# Minibinder mutations at a tryptophan site on a DUF2255 family protein

A tryptophan on a β-strand, with a histidine and two helix-borne tyrosines nearby, marks the site examined here on a DUF2255 family protein from a Gammaproteobacteria bacterium. The starting binder, a 63-residue helical miniprotein, met this site mainly through helices 2 and 4. All structures and binding changes were computed, not measured.

Target sequence: MGALRRCLTTVNCVVLPTVLLLGCNADFVPLPGGALTGRVALPLADWSAIGKHEVIRLETNPAEPYSVKLWIVERGAALYVHAGANRTAWVAHMEADSNVKVLMGEALYELSADRVTRQDEFDAFANDYEAKYGTRPRNENVSEAYVYRLRPRN

Starting binder sequence: QMSAVFQELKRRVEKGEQLAHEEVAQFLEEMSKEEQAIMIGILLLNGYKTKEVEAIIRMLKAQ

Folding the sequences together gives this model.
């Protein structure tokens, strides 16, 4: 029984706990993407032209791109995305940098994200959300919900 | 045996967290059909209306 083999075994045990911690973190994180690839397109003046398109990918955080699949509501020149009451990573990104991209099919739209803060704009969104998805959002207080309006960049 | 994603959504729903329909749909995408059926029951028992569950199911199918 060599003492040197026991020392090597001890080092391996320390490494194993570190790997397990990284694995556990990965299990609970949604699998976001990185930078979106698509054909850059001009934003629409009226998004009703997309019909009943429901799902997009949103890219936030331009310095280190982060992307997620989201459901949308279109209203005229704007697209809306919604996180309910949860301050998600992409909400935090848009609060820090309003520059976003939306991938819809092969088209990549360069947009600016601003939080909806007026109750009347939220109520209009909620009506269109209900028309599109069949129910109203669970939290209808604009101050407690994260809804973002995506529009052409200035 | 229920997955980690099932147990996490169950915990948040039973705790009374106000999850968006989109967020619930994202959790459900990671579950088996059997887990999804059980979770629908849990949602209904925890204050989700029938129309809300129907919307979540529609979102799940929109892939």
């Amino acid at each position: 029984m060599g003492a040197l083999r026991r020392c090597l075994t001890t080092v391996n045990c320390v490494v194993l706990p570190t790997v397990l911690l990284l694995g556990c973190n990965a299990d609970f994180v949604p699998l976001p993407g990185g930078a979106l690839t698509g054909r850059v397109a001009l934003p629409l003046a009226d998004w009703s032209a997309i019909g009943k398109h429901e799902v997009i990918r949103l890219e936030t955080n331009p310095a280190e791109p982060y992307s997620v699949k989201l459901w949308i509501v279109e209203r005229g020149a704007a697209l809306y995305v919604h996180a309910g009451a949860n301050r998600t990573a992409w909400v935090a990104h848009m609060e820090a940098d309003s520059n976003v991209k939306v991938l819809m099919g092969e088209a990549l739209y360069e947009l600016s994200a601003d939080r909806v803060t007026r109750q009347d704009e939220f109520d209009a969104f909620a009506n269109d959300y209900e028309a599109k998805y069949g129910t109203r959002p669970r939290n209808e207080n604009v101050s407690e919900a994260y809804v973002y309006r995506l529009r052409p960049r200035n | 045996q229920m997955s980690a994603v099932f147990q996490e959504l169950k915990r948040r729903v039973e705790k009374g967290e106000q999850l968006a329909h989109e967020e619930v749909a994202q959790f459900l995408e990671e579950m088996s059909k059997e887990e999804q059926a059980i979770m629908i029951g849990i949602l209904l028992l925890n204050g989700y209306k029938t129309k809300e569950v129907e919307a979540i199911i529609r979102m799940l199918k929109a892939q």

Each mutant was built on, and compared with, the best design up to that point, called the working design. Mutations always refer to binder positions.

## 1. E29->F

The predicted effect of E29->F on binding was strongly detrimental. E29, on helix 2, had formed a salt bridge with target K69, and the mutant could not be placed reliably. Phenylalanine adds bulk and cannot pair with lysine's charge; either may have mattered.

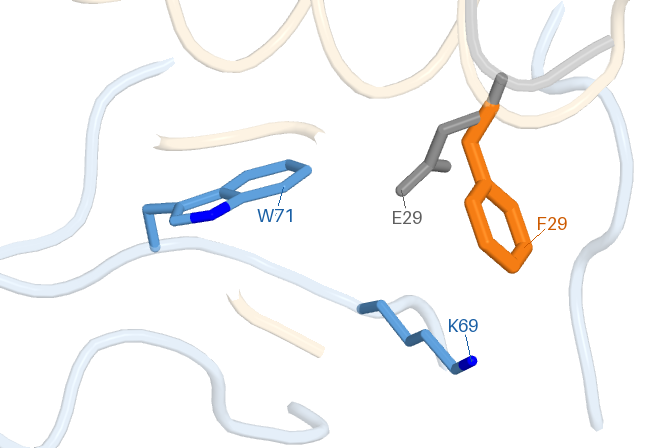
E29->F near target K69 and W71, with the old side chain gray, the new one orange and target residues blue. In every panel, a dashed line is a polar contact in that particular model; the discussion ignores those that don't recur across predictions.

## 2. K51->R + M59->E

Applied to the working design, K51->R + M59->E heavily disfavored predicted binding, leaving the pose uncertain. On helix 4, K51 had only grazed target G134 and T135, whereas M59 packed against target W71, Y129 and Y133 and hydrogen-bonded to W71 through its backbone. A charge among those rings is the likelier, though untested, cause.

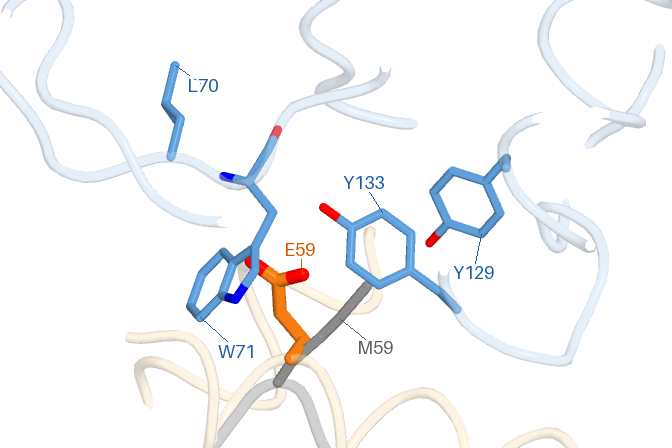
M59->E, laid onto the earlier pose, with target L70, W71, Y129 and Y133.

## 3. Y48->R + A55->Y

Modelled engagement of the target by the Y48->R + A55->Y mutant waned sharply, and no dependable arrangement emerged. The binder's loop residue Y48 had rested against target R138, and A55 on helix 4 against target T135. Arginine could repel R138 and tyrosine could overfill alanine's space, but the effects were not separated.

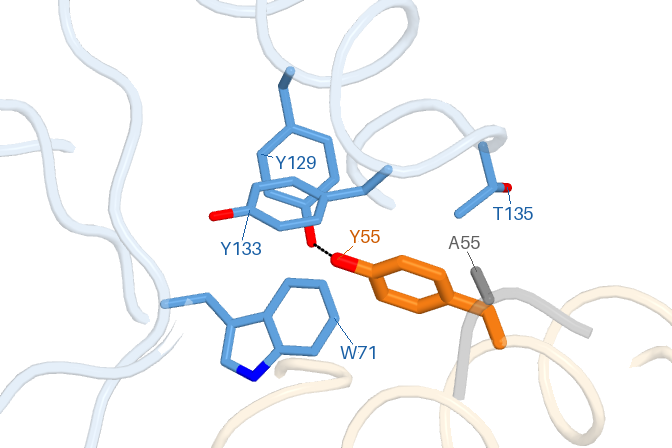
A55->Y with target W71, Y129, Y133 and T135.

## 4. E29->K + A55->P

Following E29->K + A55->P, the complex was predicted to be far less stable, with no trustworthy pose. Lysine replaced the acidic partner of target K69 with a like charge. Proline, at the contact with target T135, cannot donate a helical backbone hydrogen bond and may have distorted helix 4.

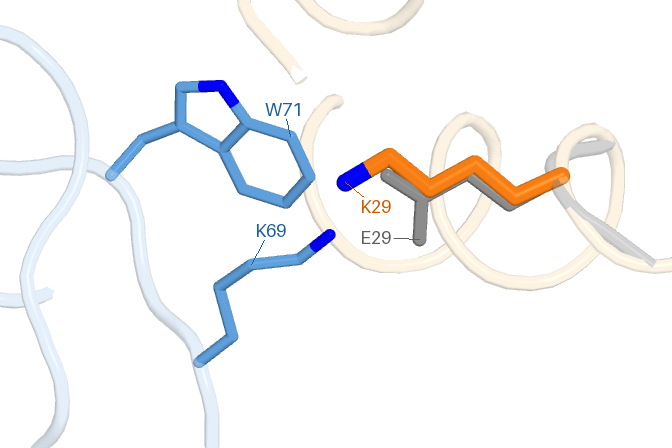
E29->K, laid onto the earlier pose, with target K69 and W71.

## 5. R58->E

For predicted binding, R58->E was very harmful. From helix 4, R58 had formed a salt bridge with target E54, hydrogen-bonded to the backbone of target K132 and lain against target Y133. The mutant's placement was unresolved, plausibly because glutamate repels that acid and cannot donate the hydrogen bond.

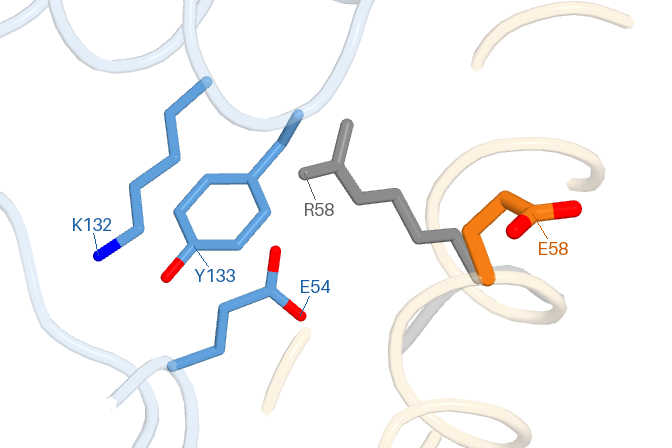
R58->E with target E54, K132 and Y133.

## 6. A25->V + M59->W

The computed effect of A25->V + M59->W was severely unfavorable, and no credible complex formed. Binder A25, on helix 2, and M59 had both packed against target W71. Both replacements are hydrophobic but bulkier and less accommodating, suggesting that fit matters as well as nonpolar character.

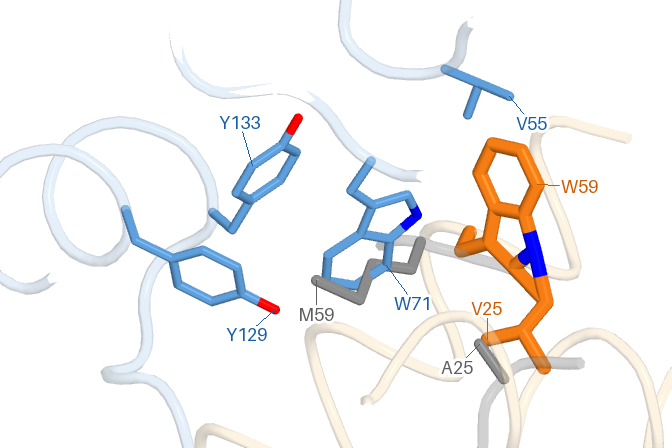
M59->W + A25->V with target V55, W71, Y129 and Y133.

## 7. Q26->D + Y48->Q

Introducing Q26->D + Y48->Q greatly weakened predicted binding and left the binder's position in doubt. Q26, on helix 2, had hydrogen-bonded to the backbone of target K69 and touched target W71. Aspartate is shorter and lacks the amide donor, while glutamine at 48 removes the ring beside target R138. Either loss could have contributed.

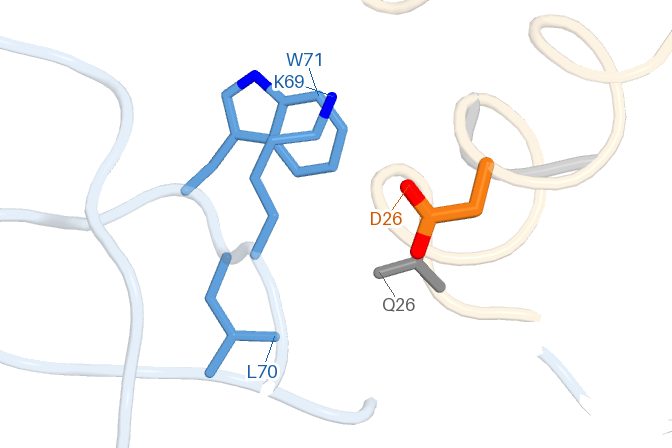
Q26->D, laid onto the earlier pose, with target K69, L70 and W71.

## 8. R12->G

Predicted engagement by the R12->G mutant waned. R12, on helix 1, had merely brushed target N86. Glycine made no lasting contact, and binder A55 lost its packing against target T135. Glycine's low helix propensity may explain this better than the loss of so marginal a contact.

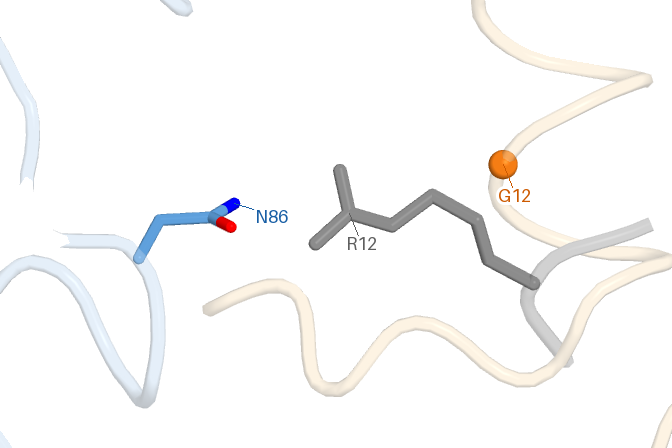
R12->G with target N86.

## 9. F27->L + E54->K

Following F27->L + E54->K, the modelled complex was more stable. Neither binder position, on helices 2 and 4 respectively, touched the target consistently before or after, although binder K51 now packed against target T135. The contacts did not explain the gain or assign it to either mutation. Both entered the working design.

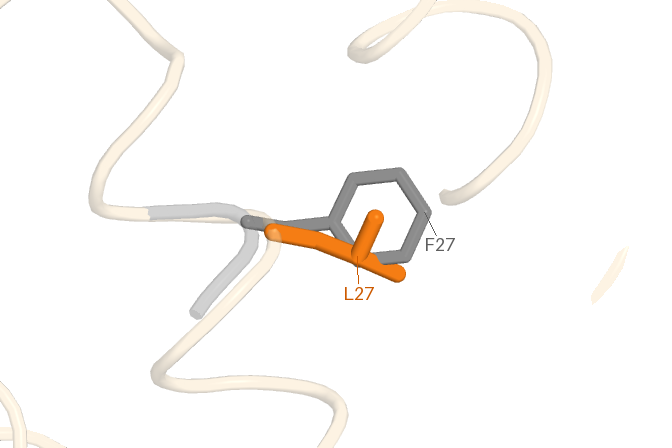
F27->L, with no target residue close enough to be drawn.

## 10. E29->R + L60->I

For binding, E29->R + L60->I was predicted to be highly damaging. The salt bridge to target K69 disappeared, as did the faint contact of L60, on helix 4, with target W71; neither new residue engaged the target steadily. The result echoed the earlier replacements of binder E29, though isoleucine may have contributed.

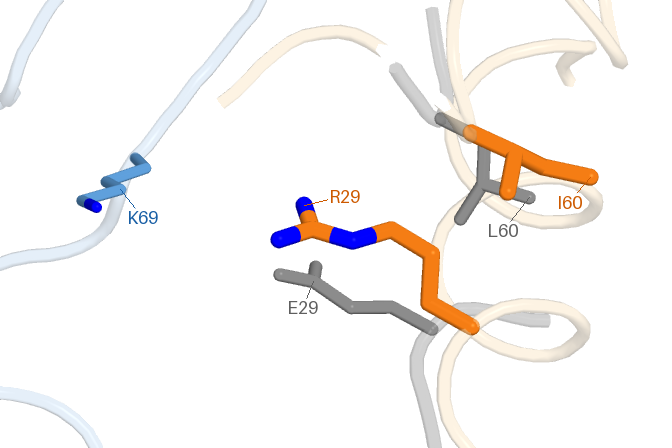
E29->R + L60->I with target K69.

## 11. Q18->D

The predicted effect of Q18->D was favorable. In the loop preceding helix 2, glutamine had scarcely reached target R138. Aspartate packed against target A85 and N139 and hydrogen-bonded to N139, while binder E8 gained contact with target F28. These additions apparently outweighed the nearby like charge of target E144, and D18 was retained.

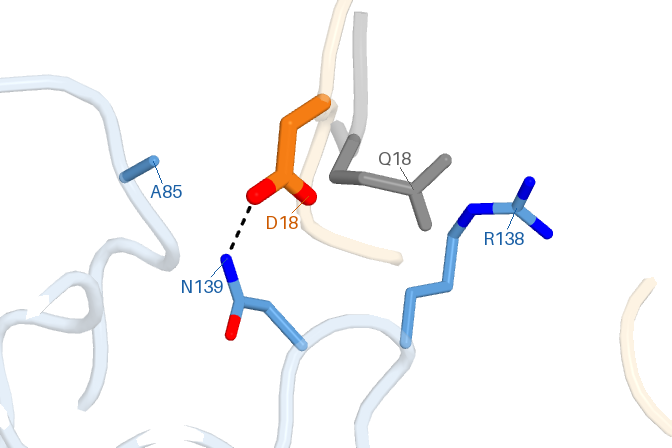
Q18->D with target A85, R138 and N139.

## 12. H21->Q + E52->R

Applied to the working design, H21->Q + E52->R strongly disfavored computed binding and gave no reliable pose. H21, on helix 2, had hydrogen-bonded to target Y129 and packed against target P137 and R138. E52, on helix 4, had touched target T135 and formed a salt bridge with R138. Losing the ring, opposing arginine with arginine, or both could account for this.

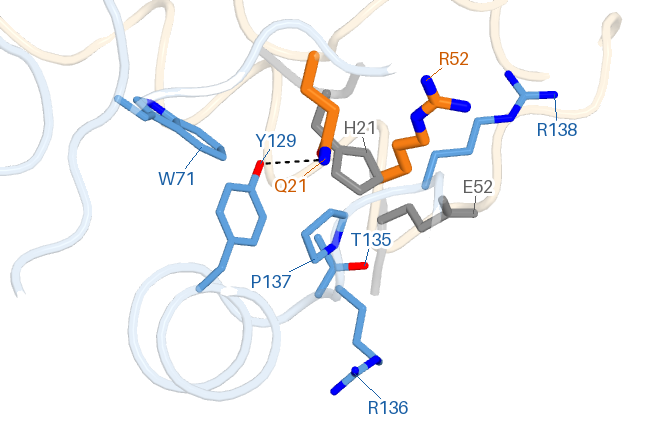
H21->Q + E52->R with target Y129, T135, P137 and R138.

## 13. E8->D + E52->K

Modelled engagement by the E8->D + E52->K mutant fell steeply, and its placement was ambiguous. Aspartate shortened the helix 1 side chain that had touched target F28, and lysine put another positive charge opposite target R138. Charge reversal at 52 was the shared suspect in this mutant and the last, but was never tested alone.

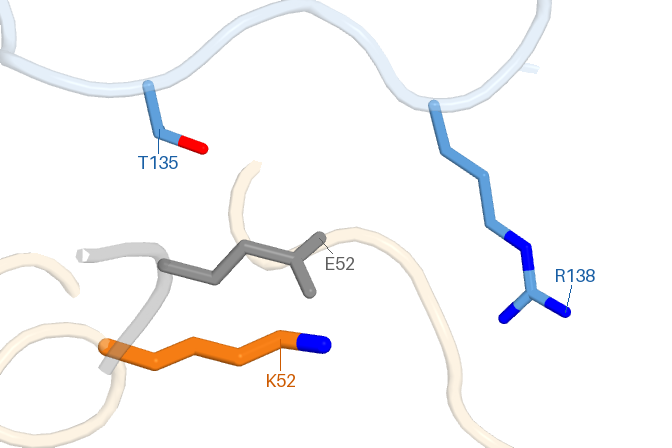
E52->K with target T135 and R138.

## 14. R58->H + M59->P

Following R58->H + M59->P, the complex was expected to be much less stable. Histidine barely reached target E54, losing the salt bridge and the bond to the target K132 backbone. Proline kept none of methionine's aromatic contacts and may have bent helix 4. The binder shifted: its A20 met target A83 and its H21 met W71, while its E22 stopped packing against target H82 and Y129.

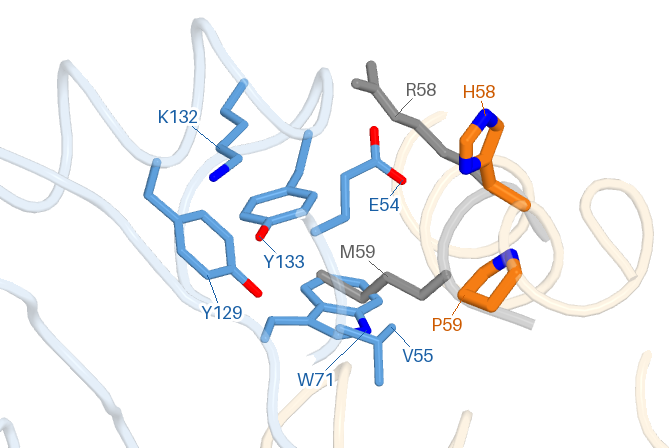
M59->P + R58->H with target E54, W71, Y129, K132 and Y133.

## 15. A62->E

For predicted binding, A62->E was harmful. Near the end of helix 4, alanine had packed against target E54. Glutamate set a like charge beside that acid, and binder M59 lost contact with target Y129, suggesting that repulsion loosened this end of the helix.

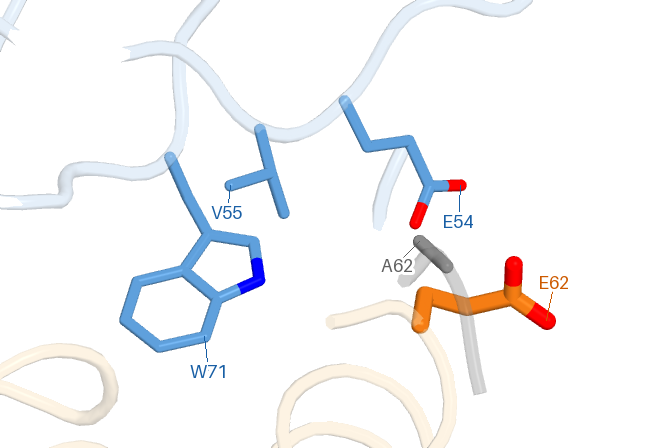
A62->E with target E54, V55 and W71.

## 16. E22->D + V53->I

The computed effect of E22->D + V53->I was beneficial, and both mutations were carried forward. On helix 2, E22 had packed against target W71, H82 and Y129, hydrogen-bonding to the latter two. The shorter aspartate kept the W71 packing and bonded to that residue's backbone instead. Position 53, on helix 4, had no steady target contact in either form.

Binder D18 gained packing against target G84 and hydrogen bonds to the target A85 backbone, and was no longer close to target E144. Binder A25 left target W71, and the salt bridge from binder E29 to target K69 was lost, so that pairing was not indispensable. The shorter acid may have let the binder reseat, but its role was not isolated.

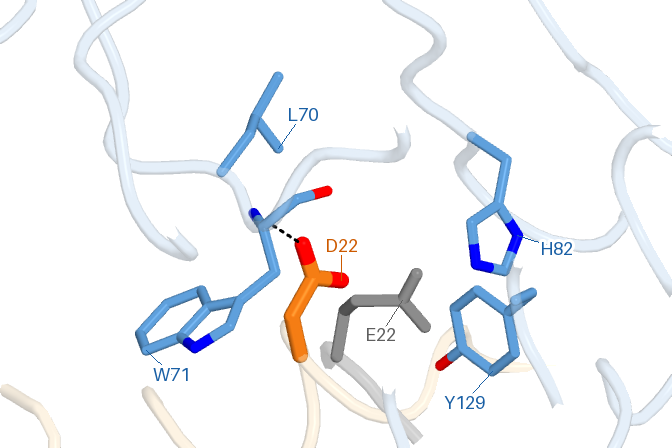
E22->D with target L70, W71, H82 and Y129.

## 17. H21->E + R58->W

Applied to the working design, H21->E + R58->W markedly disfavored predicted binding. Glutamate formed a salt bridge with target R138 but gave up histidine's bond to target Y129. Tryptophan packed against target G134 and T135 and bonded to the Y133 backbone, abandoning target E54 and K132. The binder shifted, gaining contacts with target Y66, L70 and N86, while its D18 lost the G84 packing and backbone-to-backbone bond with A85. The new contacts apparently could not replace the old.

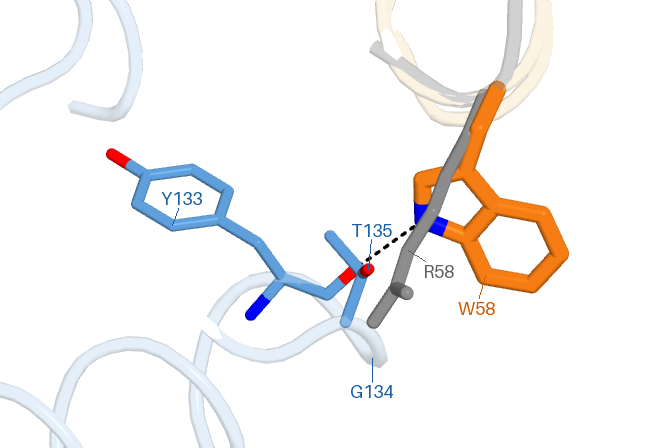
R58->W, with the old binder laid onto the new pose, beside target Y133, G134 and T135.

## The final design

The best design was mutant 16, carrying Q18->D + E22->D + F27->L + V53->I + E54->K. It was predicted to bind far better than the starting binder, with a confidently modelled interface.

Final binder sequence: QMSAVFQELKRRVEKGEDLAHDEVAQLLEEMSKEEQAIMIGILLLNGYKTKEIKAIIRMLKAQ

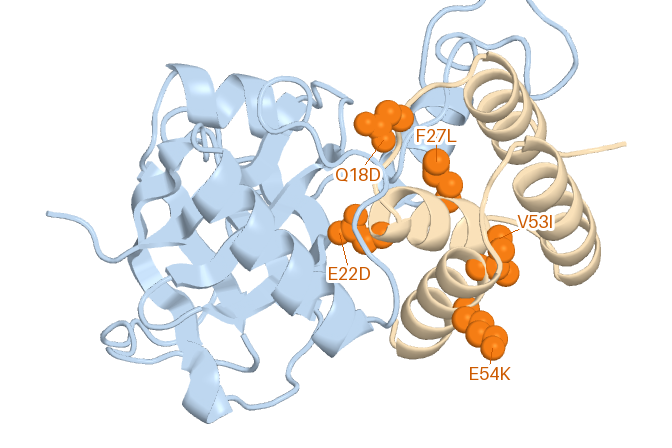
The final complex, with the target pale blue, the binder pale orange and side chains that differ from the start as orange spheres.

## What the target wants from a binder

Around target W71, the predictions favored a flexible nonpolar M59 that also reached target Y133, a short acid at 22 bonding to the W71 backbone, and an amide at 26 bonding to the target K69 backbone. On either side, they favored complementary charges: binder R58 against target E54, and binder E52 against target R138, which was also flanked by the rings of binder H21 and Y48. H21 additionally bonded to target Y129.

At the periphery, a short acid at 18 suited target G84, A85 and N139. Binder E23 hydrogen-bonded to target N86, while binder A4, V5 and L27 supplied nonpolar packing along target F28 to P30.

The predictions argued against acids at 58 or 62, glycine at 12, and replacing E29, even though its salt bridge was absent from the final model. On evidence from double mutants only, they also discouraged positive charges at 48 or 52, extra bulk at 25 or 55, charge or bulk at 59, and proline within helix 4.